# Substitutions in a minibinder against a Halanaerobiales single-stranded DNA-binding protein

The target is a single-stranded DNA-binding protein from Halanaerobiales.

Target sequence: MLNHIVLIGRLVRDPELRYISNGTAVSNFTLAVERNYTNQQGERDVDFIRIVTWRKLAETCAHHLGKGRLVAVEGSLQISSSEKDGRTYTNPQVIANEVRFLDWPNDNNRDNRSTNNTNATNNNNNDSGNDTTDNFDIDDNFDVPF

Starting binder: DPEAFYLTAADIEAMFMMNAMVHLLEEMVEEGESKAEIRQTGAAMRKDYPKETTNPRLLREFRRRVDRVLRRLDQ

Folding the sequences together gives this model.
């Protein structure tokens, strides 16, 4: 059986971090994930997906992430159901195995010329970025097949 | 019984965290962590976590779900 989900999106607010009485860290945050298409009003719908982390990952996320940060989350989808007075309540969440930080926490290093045009795609990594994410940057010609 | 369906914002947030706690305990079981560690964590969740809400129905439901996970250790 297979349960695997991968999401890329931005945090809608700072993560919450708490500890239970035996010292285990638990953190959660909500990820805003835009759909790849526009609706009839020309807008992209957004899915809000709750992400849960624990132990070391929870501390890492809570210490390094904040509202608006871009991340990739890999984990499993868990849907709990509860029943009360004949009503069923469902609560979907993603239990994260990994969270990869896709942007920098401090844009000041871009020399204030954080080109405010949409050229954010203009390679925020073009010169002012650092290479924290270039562990795959073998440019073995990525434009060839998918 | 209408109040059974009107949760405060704090209750709703507590529900999300309670569901997350249950899932985390389930992950401990699935990853094969020791039964002693799983029981200790579940007991801690059961005892102290619900300080986030005063809603007794949520607290009872949470405890029931934690106990259900712990019973899996008995196979």
């Amino acid at each position: 059986m297979l349960n695997h989900i991968v999401l890329i999106g931005r945090l809608v607010r700072d993560p919450e971090l708490r500890y239970i009485s035996n010292g285990t860290a638990v953190s959660n945050f909500t990820l805003a994930v835009e759909r790849n298409y526009t609706n009839q009003q020309g807008e992209r719908d957004v899915d809000f997906i709750r992400i849960v982390t624990w132990r070391k990952l929870a501390e890492t996320c809570a210490h390094h992430l904040g509202k608006g940060r871009l991340v990739a989350v890999e984990g499993s989808l868990q849907i709990s159901s509860s029943e009360k007075d004949g009503r069923t309540y469902t609560n979907p969440q993603v239990i994260a195995n990994e969270v990869r930080f896709l942007d920098w926490p401090n844009d000041n290093n871009r020399d204030n010329r954080s080109t405010n045009n949409t050229n954010a795609t203009n390679n925020n990594n073009n010169d002012s970025g650092n290479d924290t994410t270039d562990n795959f940057d073998i440019d073995d010609n990525f434009d060839v097949p998918f | 019984d209408p109040e059974a369906f009107y949760l405060t914002a704090a209750d709703i947030e507590a529900m999300f965290m309670m569901n997350a706690m249950v899932h985390l305990l389930e992950e401990m079981v699935e990853e094969g962590e020791s039964k002693a560690e799983i029981r200790q964590t579940g007991a801690a969740m059961r005892k102290d976590y619900p300080k986030e809400t005063t809603n007794p129905r949520l607290l009872r439901e949470f405890r029931r779900r934690v106990d259900r996970v712990l019973r899996r250790l008995d196979q």

All structures here are computer models, and their binding effects are predicted, not measured.

## Step 1: E13A and D48H

Which direction does binding move with E13A and D48H together?

Prediction: Downward. In the starting design, Glu13 on the binder's first helix forms a salt bridge with target Arg50, although it also lies near the like-charged target Glu16. Asp48, on the second helix, hydrogen-bonds to target Ser21. Alanine cannot keep the salt bridge, and histidine may suit the serine less well. The variant has no reliable pose, and either substitution could be responsible. The starting sequence remains the working design.

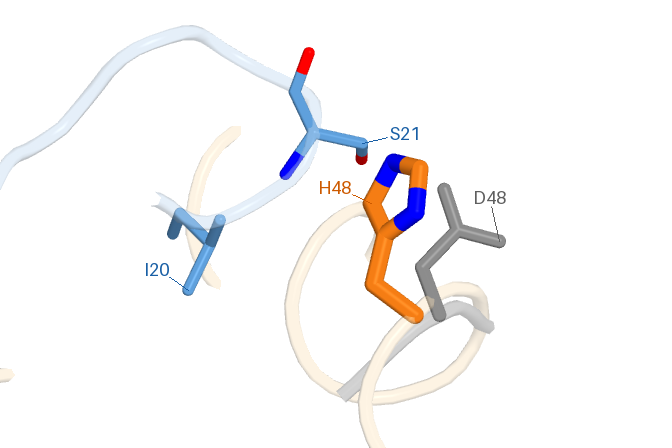
D48H near target Ile20 and Ser21, with the variant laid onto the earlier pose (old side chain gray, new one orange, target residues blue). Dashes in these pictures mark polar contacts in a single prediction; the text goes by what most predictions agree on, which may be fewer bonds.

## Step 2: A20F

Should I worry that A20F will harm binding?

Prediction: Yes, binding is expected to worsen. Ala20, on the binder's first helix, rests against target Val52. With phenylalanine there, the model cannot place the binder dependably. A methyl group already reaches the target, so a ring probably needs more room than the site offers. Alanine stays.

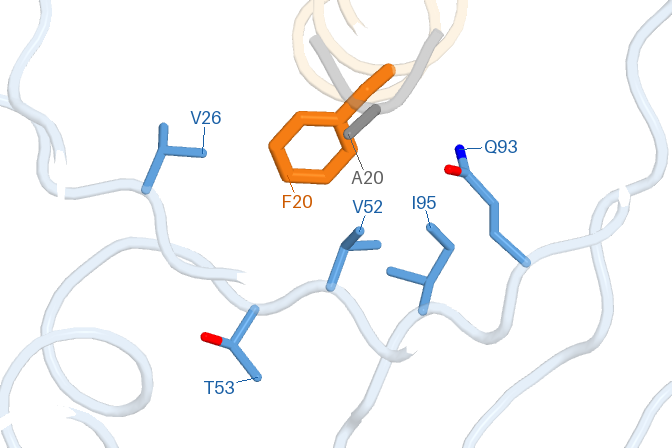
A20F among target Val26, Val52, Thr53, Gln93 and Ile95.

## Step 3: Y49P

What would you expect from Y49P?

Prediction: Weaker binding, most likely. Binder Tyr49 makes no lasting contact with the target, and the variant's pose is uncertain, so contacts do not explain the loss. Proline lacks the backbone NH used in helical hydrogen bonds and may distort the second helix, where this residue sits. The substitution is dropped.

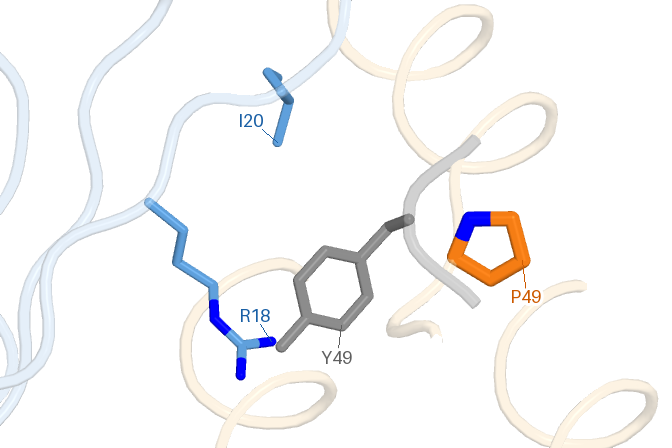
Y49P near target Arg18 and Ile20, with the variant laid onto the earlier pose.

## Step 4: F5Y and Y49N

Is the pair F5Y and Y49N affinity-enhancing, affinity-reducing or affinity-neutral?

Prediction: Affinity-reducing. Phe5, in the binder's N-terminal loop, only grazes target Asp85, and tyrosine adds a hydroxyl to its ring. At binder position 49, asparagine replaces a large aromatic group with a small polar one. No trustworthy pose emerges, and this step cannot separate the two effects. Neither substitution is kept.

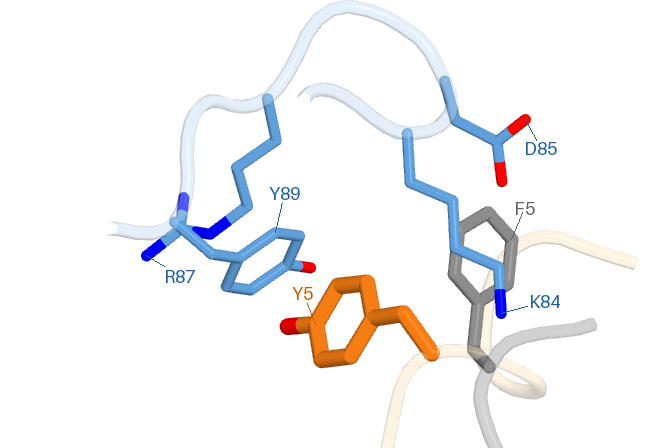
F5Y near target Lys84, Asp85, Arg87 and Tyr89.

## Step 5: A44V

Does A44V cost us anything in binding?

Prediction: Yes, some binding is lost in the model. Ala44, on the binder's second helix, lies against Asn22 in a target loop. The valine variant has no well-defined placement. Its branched side chain may crowd that loop, and it is also less suited to a helix than alanine. The working design keeps Ala44.

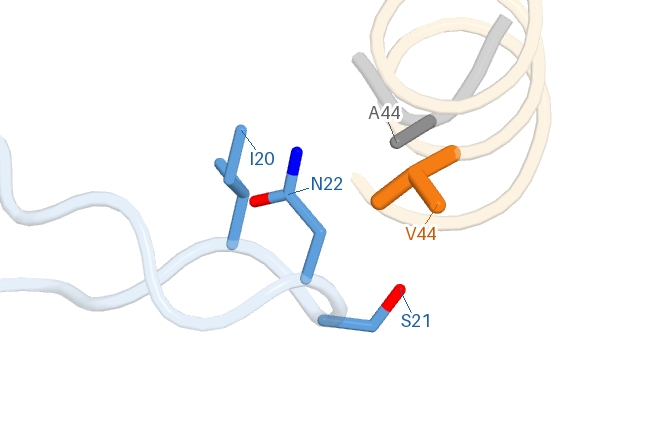
A44V beside target Ile20, Ser21 and Asn22.

## Step 6: M28L and A44N

Is the variant with M28L and A44N a weaker or stronger partner for the target?

Prediction: Weaker, it appears. Met28, on the binder's first helix, leans on target Trp54, and leucine is similarly hydrophobic but shorter and branched. Asparagine at binder position 44 could in principle hydrogen-bond to target Asn22, but like valine it is larger than alanine and less helix-friendly. The pose is uncertain and neither change can be singled out. Both are discarded.

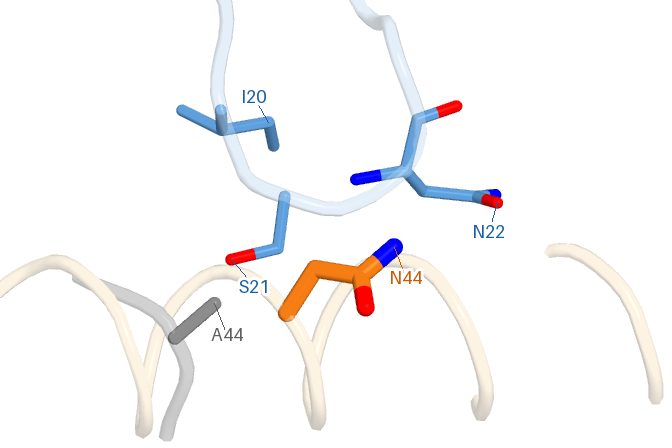
A44N beside target Ile20, Ser21 and Asn22.

## Step 7: Y49E

Which way does binding move with Y49E?

Prediction: Downward. Glutamate gives binder position 49 a negative charge, and the variant finds no dependable pose. Since glutamate suits helices, helix breaking cannot account for every loss at this position. Tyr49 has no stable target contact, so its ring may instead support the binder's own fold. It stays.

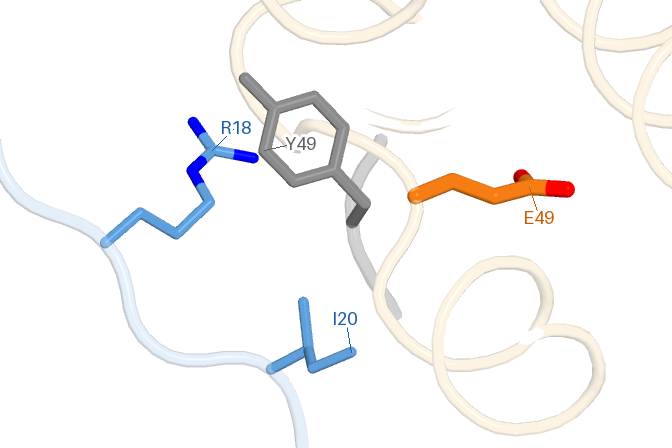
Y49E near target Arg18 and Ile20.

## Step 8: E61N

Is there reason to fear that E61N will spoil binding?

Prediction: No, it seems to leave binding about where it was. Glu61, on the binder's third helix, has no regular contact with the target, so removing its charge plausibly matters little. The variant's pose is uncertain, which limits that reading. The working design is unchanged.

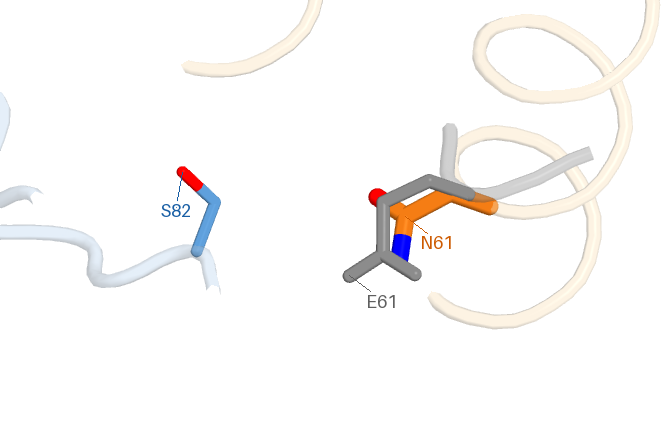
E61N with target Ser82.

## Step 9: M28S

What should we expect if M28S is applied?

Prediction: Probably weaker binding. Binder Met28 lays a long, flexible, nonpolar side chain against the ring of target Trp54. Serine is short and polar and is unlikely to cover the same surface, though the variant's placement is too doubtful to confirm this. Methionine is retained.

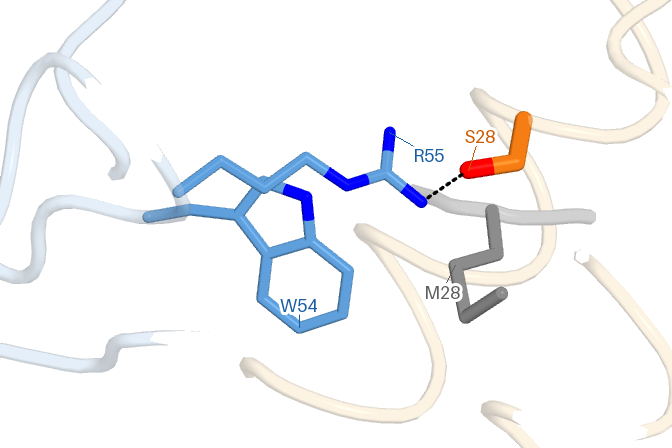
M28S near target Trp54 and Arg55.

## Step 10: L24Q

How would you categorise the effect of L24Q on affinity?

Prediction: Affinity-reducing. Leu24, on the binder's first helix, nestles against target Val26 and Trp54. Glutamine brings a polar amide to this hydrophobic patch, where it would probably shed water without finding good hydrogen-bond partners. The model settles on no convincing pose, and leucine stays.

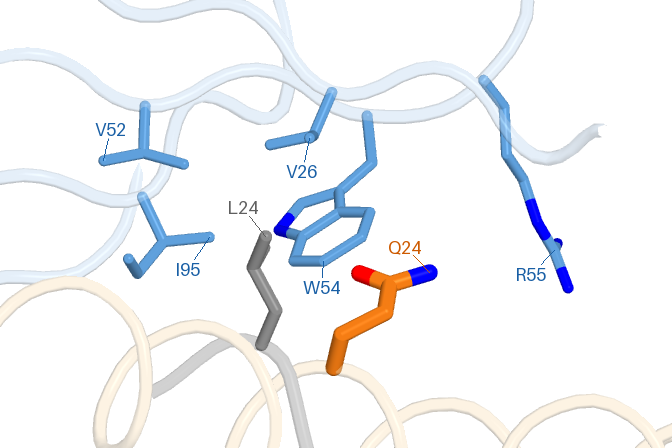
L24Q among target Val26, Val52, Trp54, Arg55 and Ile95.

## Step 11: L7G

Do we give up any binding with L7G?

Prediction: No, the model shows a large gain. Leu7, in the binder's N-terminal loop, only brushes target Lys84, and glycine does the same. The new contact appears elsewhere, as a hydrogen bond from the backbone of binder Ala20 to target Trp54. Glycine allows backbone angles that leucine disfavors, which may let the loop relax and the first helix seat better. L7G enters the working design.

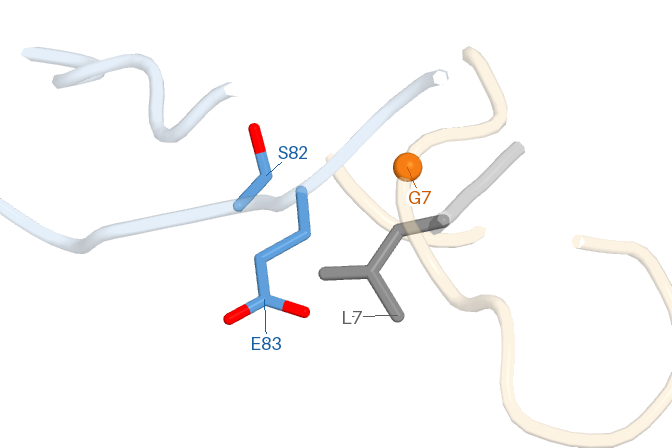
L7G near target Ser82 and Glu83, with the old binder laid onto the new pose.

## Step 12: F16Y and A20F

Do F16Y and A20F together make a weaker or a stronger partner?

Prediction: Much weaker, it appears. Both positions lie on the binder's first helix. Phe16 now presses against target Arg50, Asn91 and Gln93, and its backbone hydrogen-bonds to Gln93. Ala20 fits against target Val52 and Trp54. Both substitutions add bulk to this close-fitting face, and the variant has no reliable pose. A20F was unfavorable alone in step 2, so it probably contributes, while the share of F16Y is unknown. Neither is adopted.

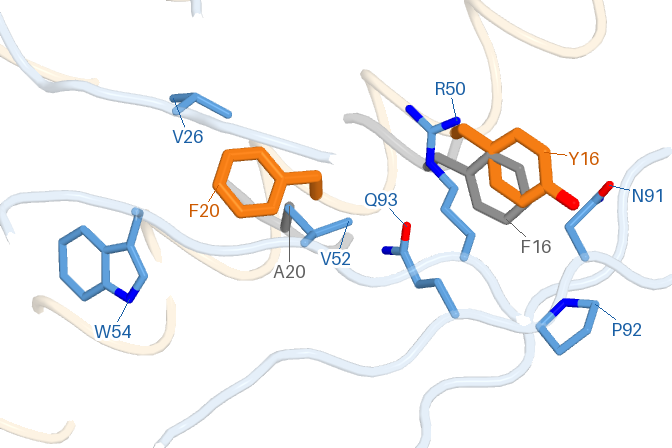
F16Y and A20F among target Val26, Arg50, Val52, Trp54, Asn91, Pro92 and Gln93.

## Step 13: F5Y

In which direction does F5Y alone move binding?

Prediction: Nowhere; it stays roughly flat. In the current working design, neither phenylalanine nor tyrosine at binder position 5 holds a contact with the target, so the hydroxyl seems to have little to do. This hints that Y49N caused the loss in step 4, although that step lacked Gly7. Phe5 stays.

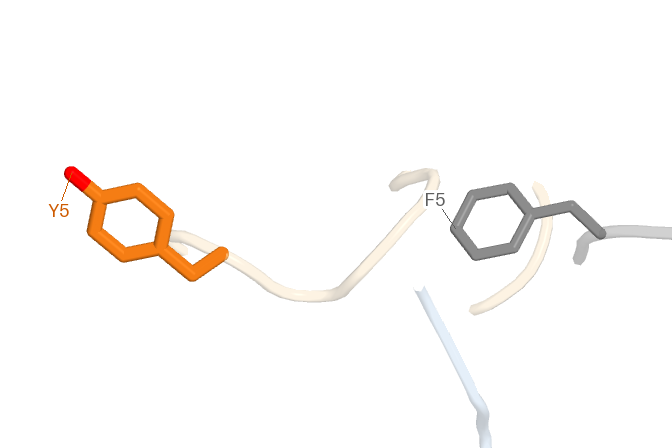
F5Y with the old binder laid onto the new pose, and no target residue close enough to be drawn.

## Step 14: M28F

Should I be concerned that M28F will damage binding?

Prediction: Yes, binding is expected to decline. Binder Met28 now only skims target Arg55, whereas phenylalanine packs against it. The arginine also changes partners, losing its salt bridge with binder Glu33 and forming one with binder Glu31. Closer packing evidently does not pay here. Leucine (in a pair), serine and phenylalanine have all appeared in poorer variants, suggesting that methionine's length and flexibility suit the position. It is kept.

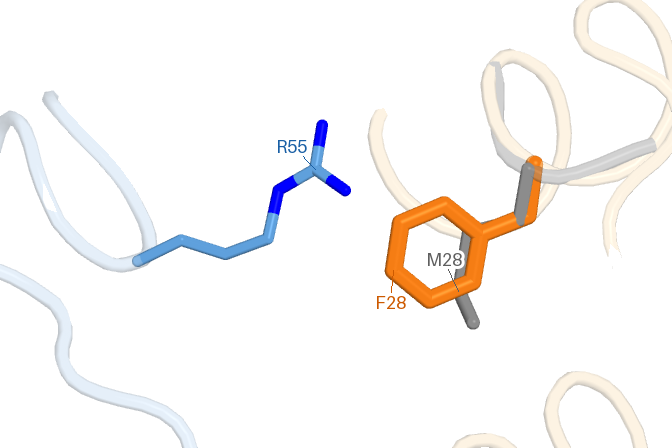
M28F next to target Arg55.

## Step 15: E3F and A4I

What would you expect from E3F combined with A4I?

Prediction: Stronger binding, probably. Neither Glu3 nor Ala4, in the binder's N-terminal loop, keeps contact with the target. After the change, Phe3 lightly touches target Ser81, and Ile4 lies along target Ser81, Ser82 and Glu83. Binder Phe5 now packs against Ser82 and forms a backbone-to-backbone hydrogen bond with Glu83, while binder Met15 loses its contact with Ser82.

The loop seems to settle alongside a target strand, an arrangement that isoleucine's preference for extended backbones could favor. Neither substitution is tested alone, so the credit belongs to the pair. Both join the working design.

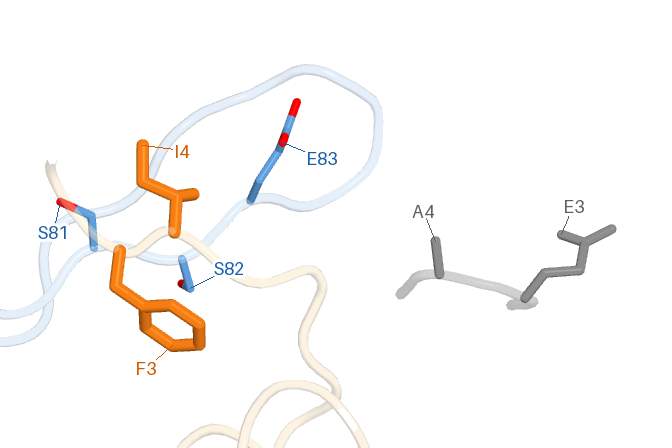
E3F and A4I along target Ser81, Ser82 and Glu83, with the old binder laid onto the new pose.

## Step 16: Y6P

Does Y6P count as affinity-enhancing, affinity-reducing or affinity-neutral?

Prediction: Affinity-enhancing. Tyr6, in the same binder loop, rests on target Glu83 and Lys84, whereas proline makes only glancing contact with Ser82 and Glu83. Farther away, binder Asn19 gains packing against target Gln93. Since local contact shrinks, the benefit may come from proline holding the loop in a useful shape. Y6P is carried forward.

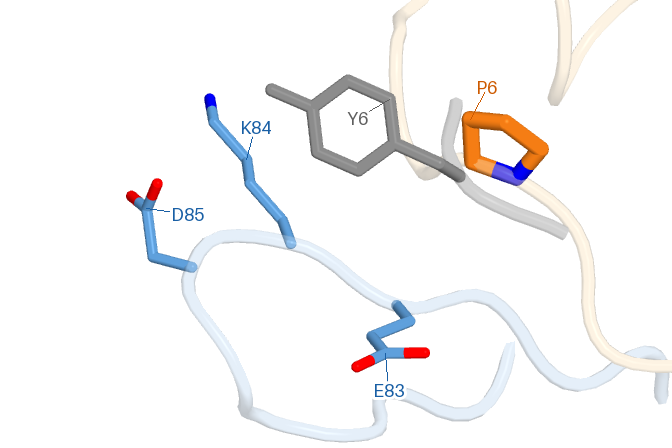
Y6P near target Glu83, Lys84 and Asp85.

## Step 17: E27A

Does E27A come at a cost in binding?

Prediction: Yes, modelled binding falls. Glu27, on the binder's first helix, just reaches target Asn97, and alanine makes no lasting contact. The packing of binder Asn19 against target Gln93 also disappears. The long polar side chain may help position the helix, though so light a contact explains the loss only in part. Glu27 stays.

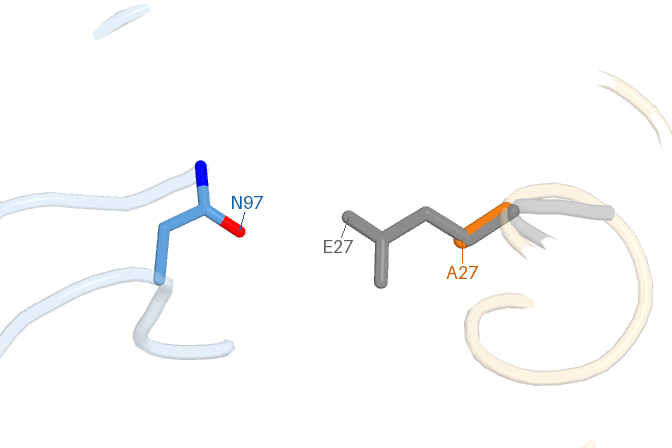
E27A near target Asn97.

## The final design

The best design is the one from step 16, carrying E3F, A4I, Y6P and L7G. It is predicted to bind far better than the start, and its interface is modelled with confidence.

Final binder: DPFIFPGTAADIEAMFMMNAMVHLLEEMVEEGESKAEIRQTGAAMRKDYPKETTNPRLLREFRRRVDRVLRRLDQ

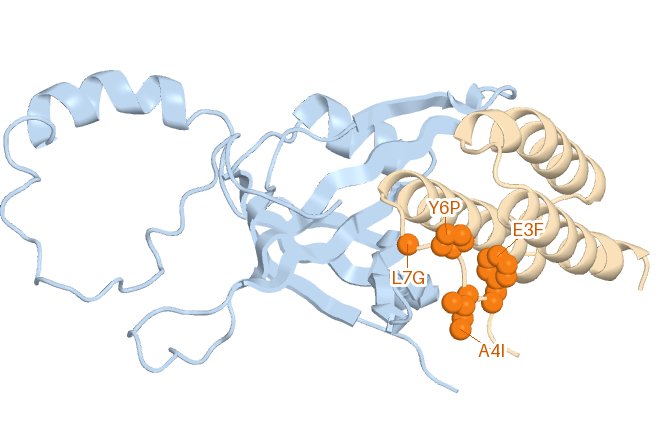
The final complex, with the target pale blue, the binder pale orange and side chains that differ from the start as orange spheres.

## What does this target want from a binder?

The predictions favor an N-terminal loop that follows the target strand from Ser80 to Glu83. In the final model, binder Ile4 and Phe5 supply the packing, while the backbones of Phe5 and Gly7 hydrogen-bond to the strand's backbone. Pro6 and Gly7 probably help through shape more than side-chain contact.

On the binder's first helix, they favor a close-fitting, largely hydrophobic face. Phe16 sits against target Arg50, Asn91, Gln93 and Phe146, small Ala20 against Val52 and Trp54, Met17 against Val26, and Met21 and Leu24 against Trp54. Binder Asn19 and His23 add hydrogen bonds to target Gln93 and Gln78.

Around this face, acidic binder residues meet target arginines: Glu13 with Arg50, Glu33 with Arg55 and Glu52 with Arg18. The second helix holds a target loop, with Gln40 and Thr41 hydrogen-bonding to Asn22, small Ala44 packed against it, and Asp48 hydrogen-bonding to Ser21. Many of these contacts are seen in the model but never tested singly.

The predictions argue against adding bulk at binder positions 20 and 44, making position 24 polar, or trimming Glu27. They also favor leaving Met28 and Tyr49 in place, even though neither makes a substantial target contact in the final model.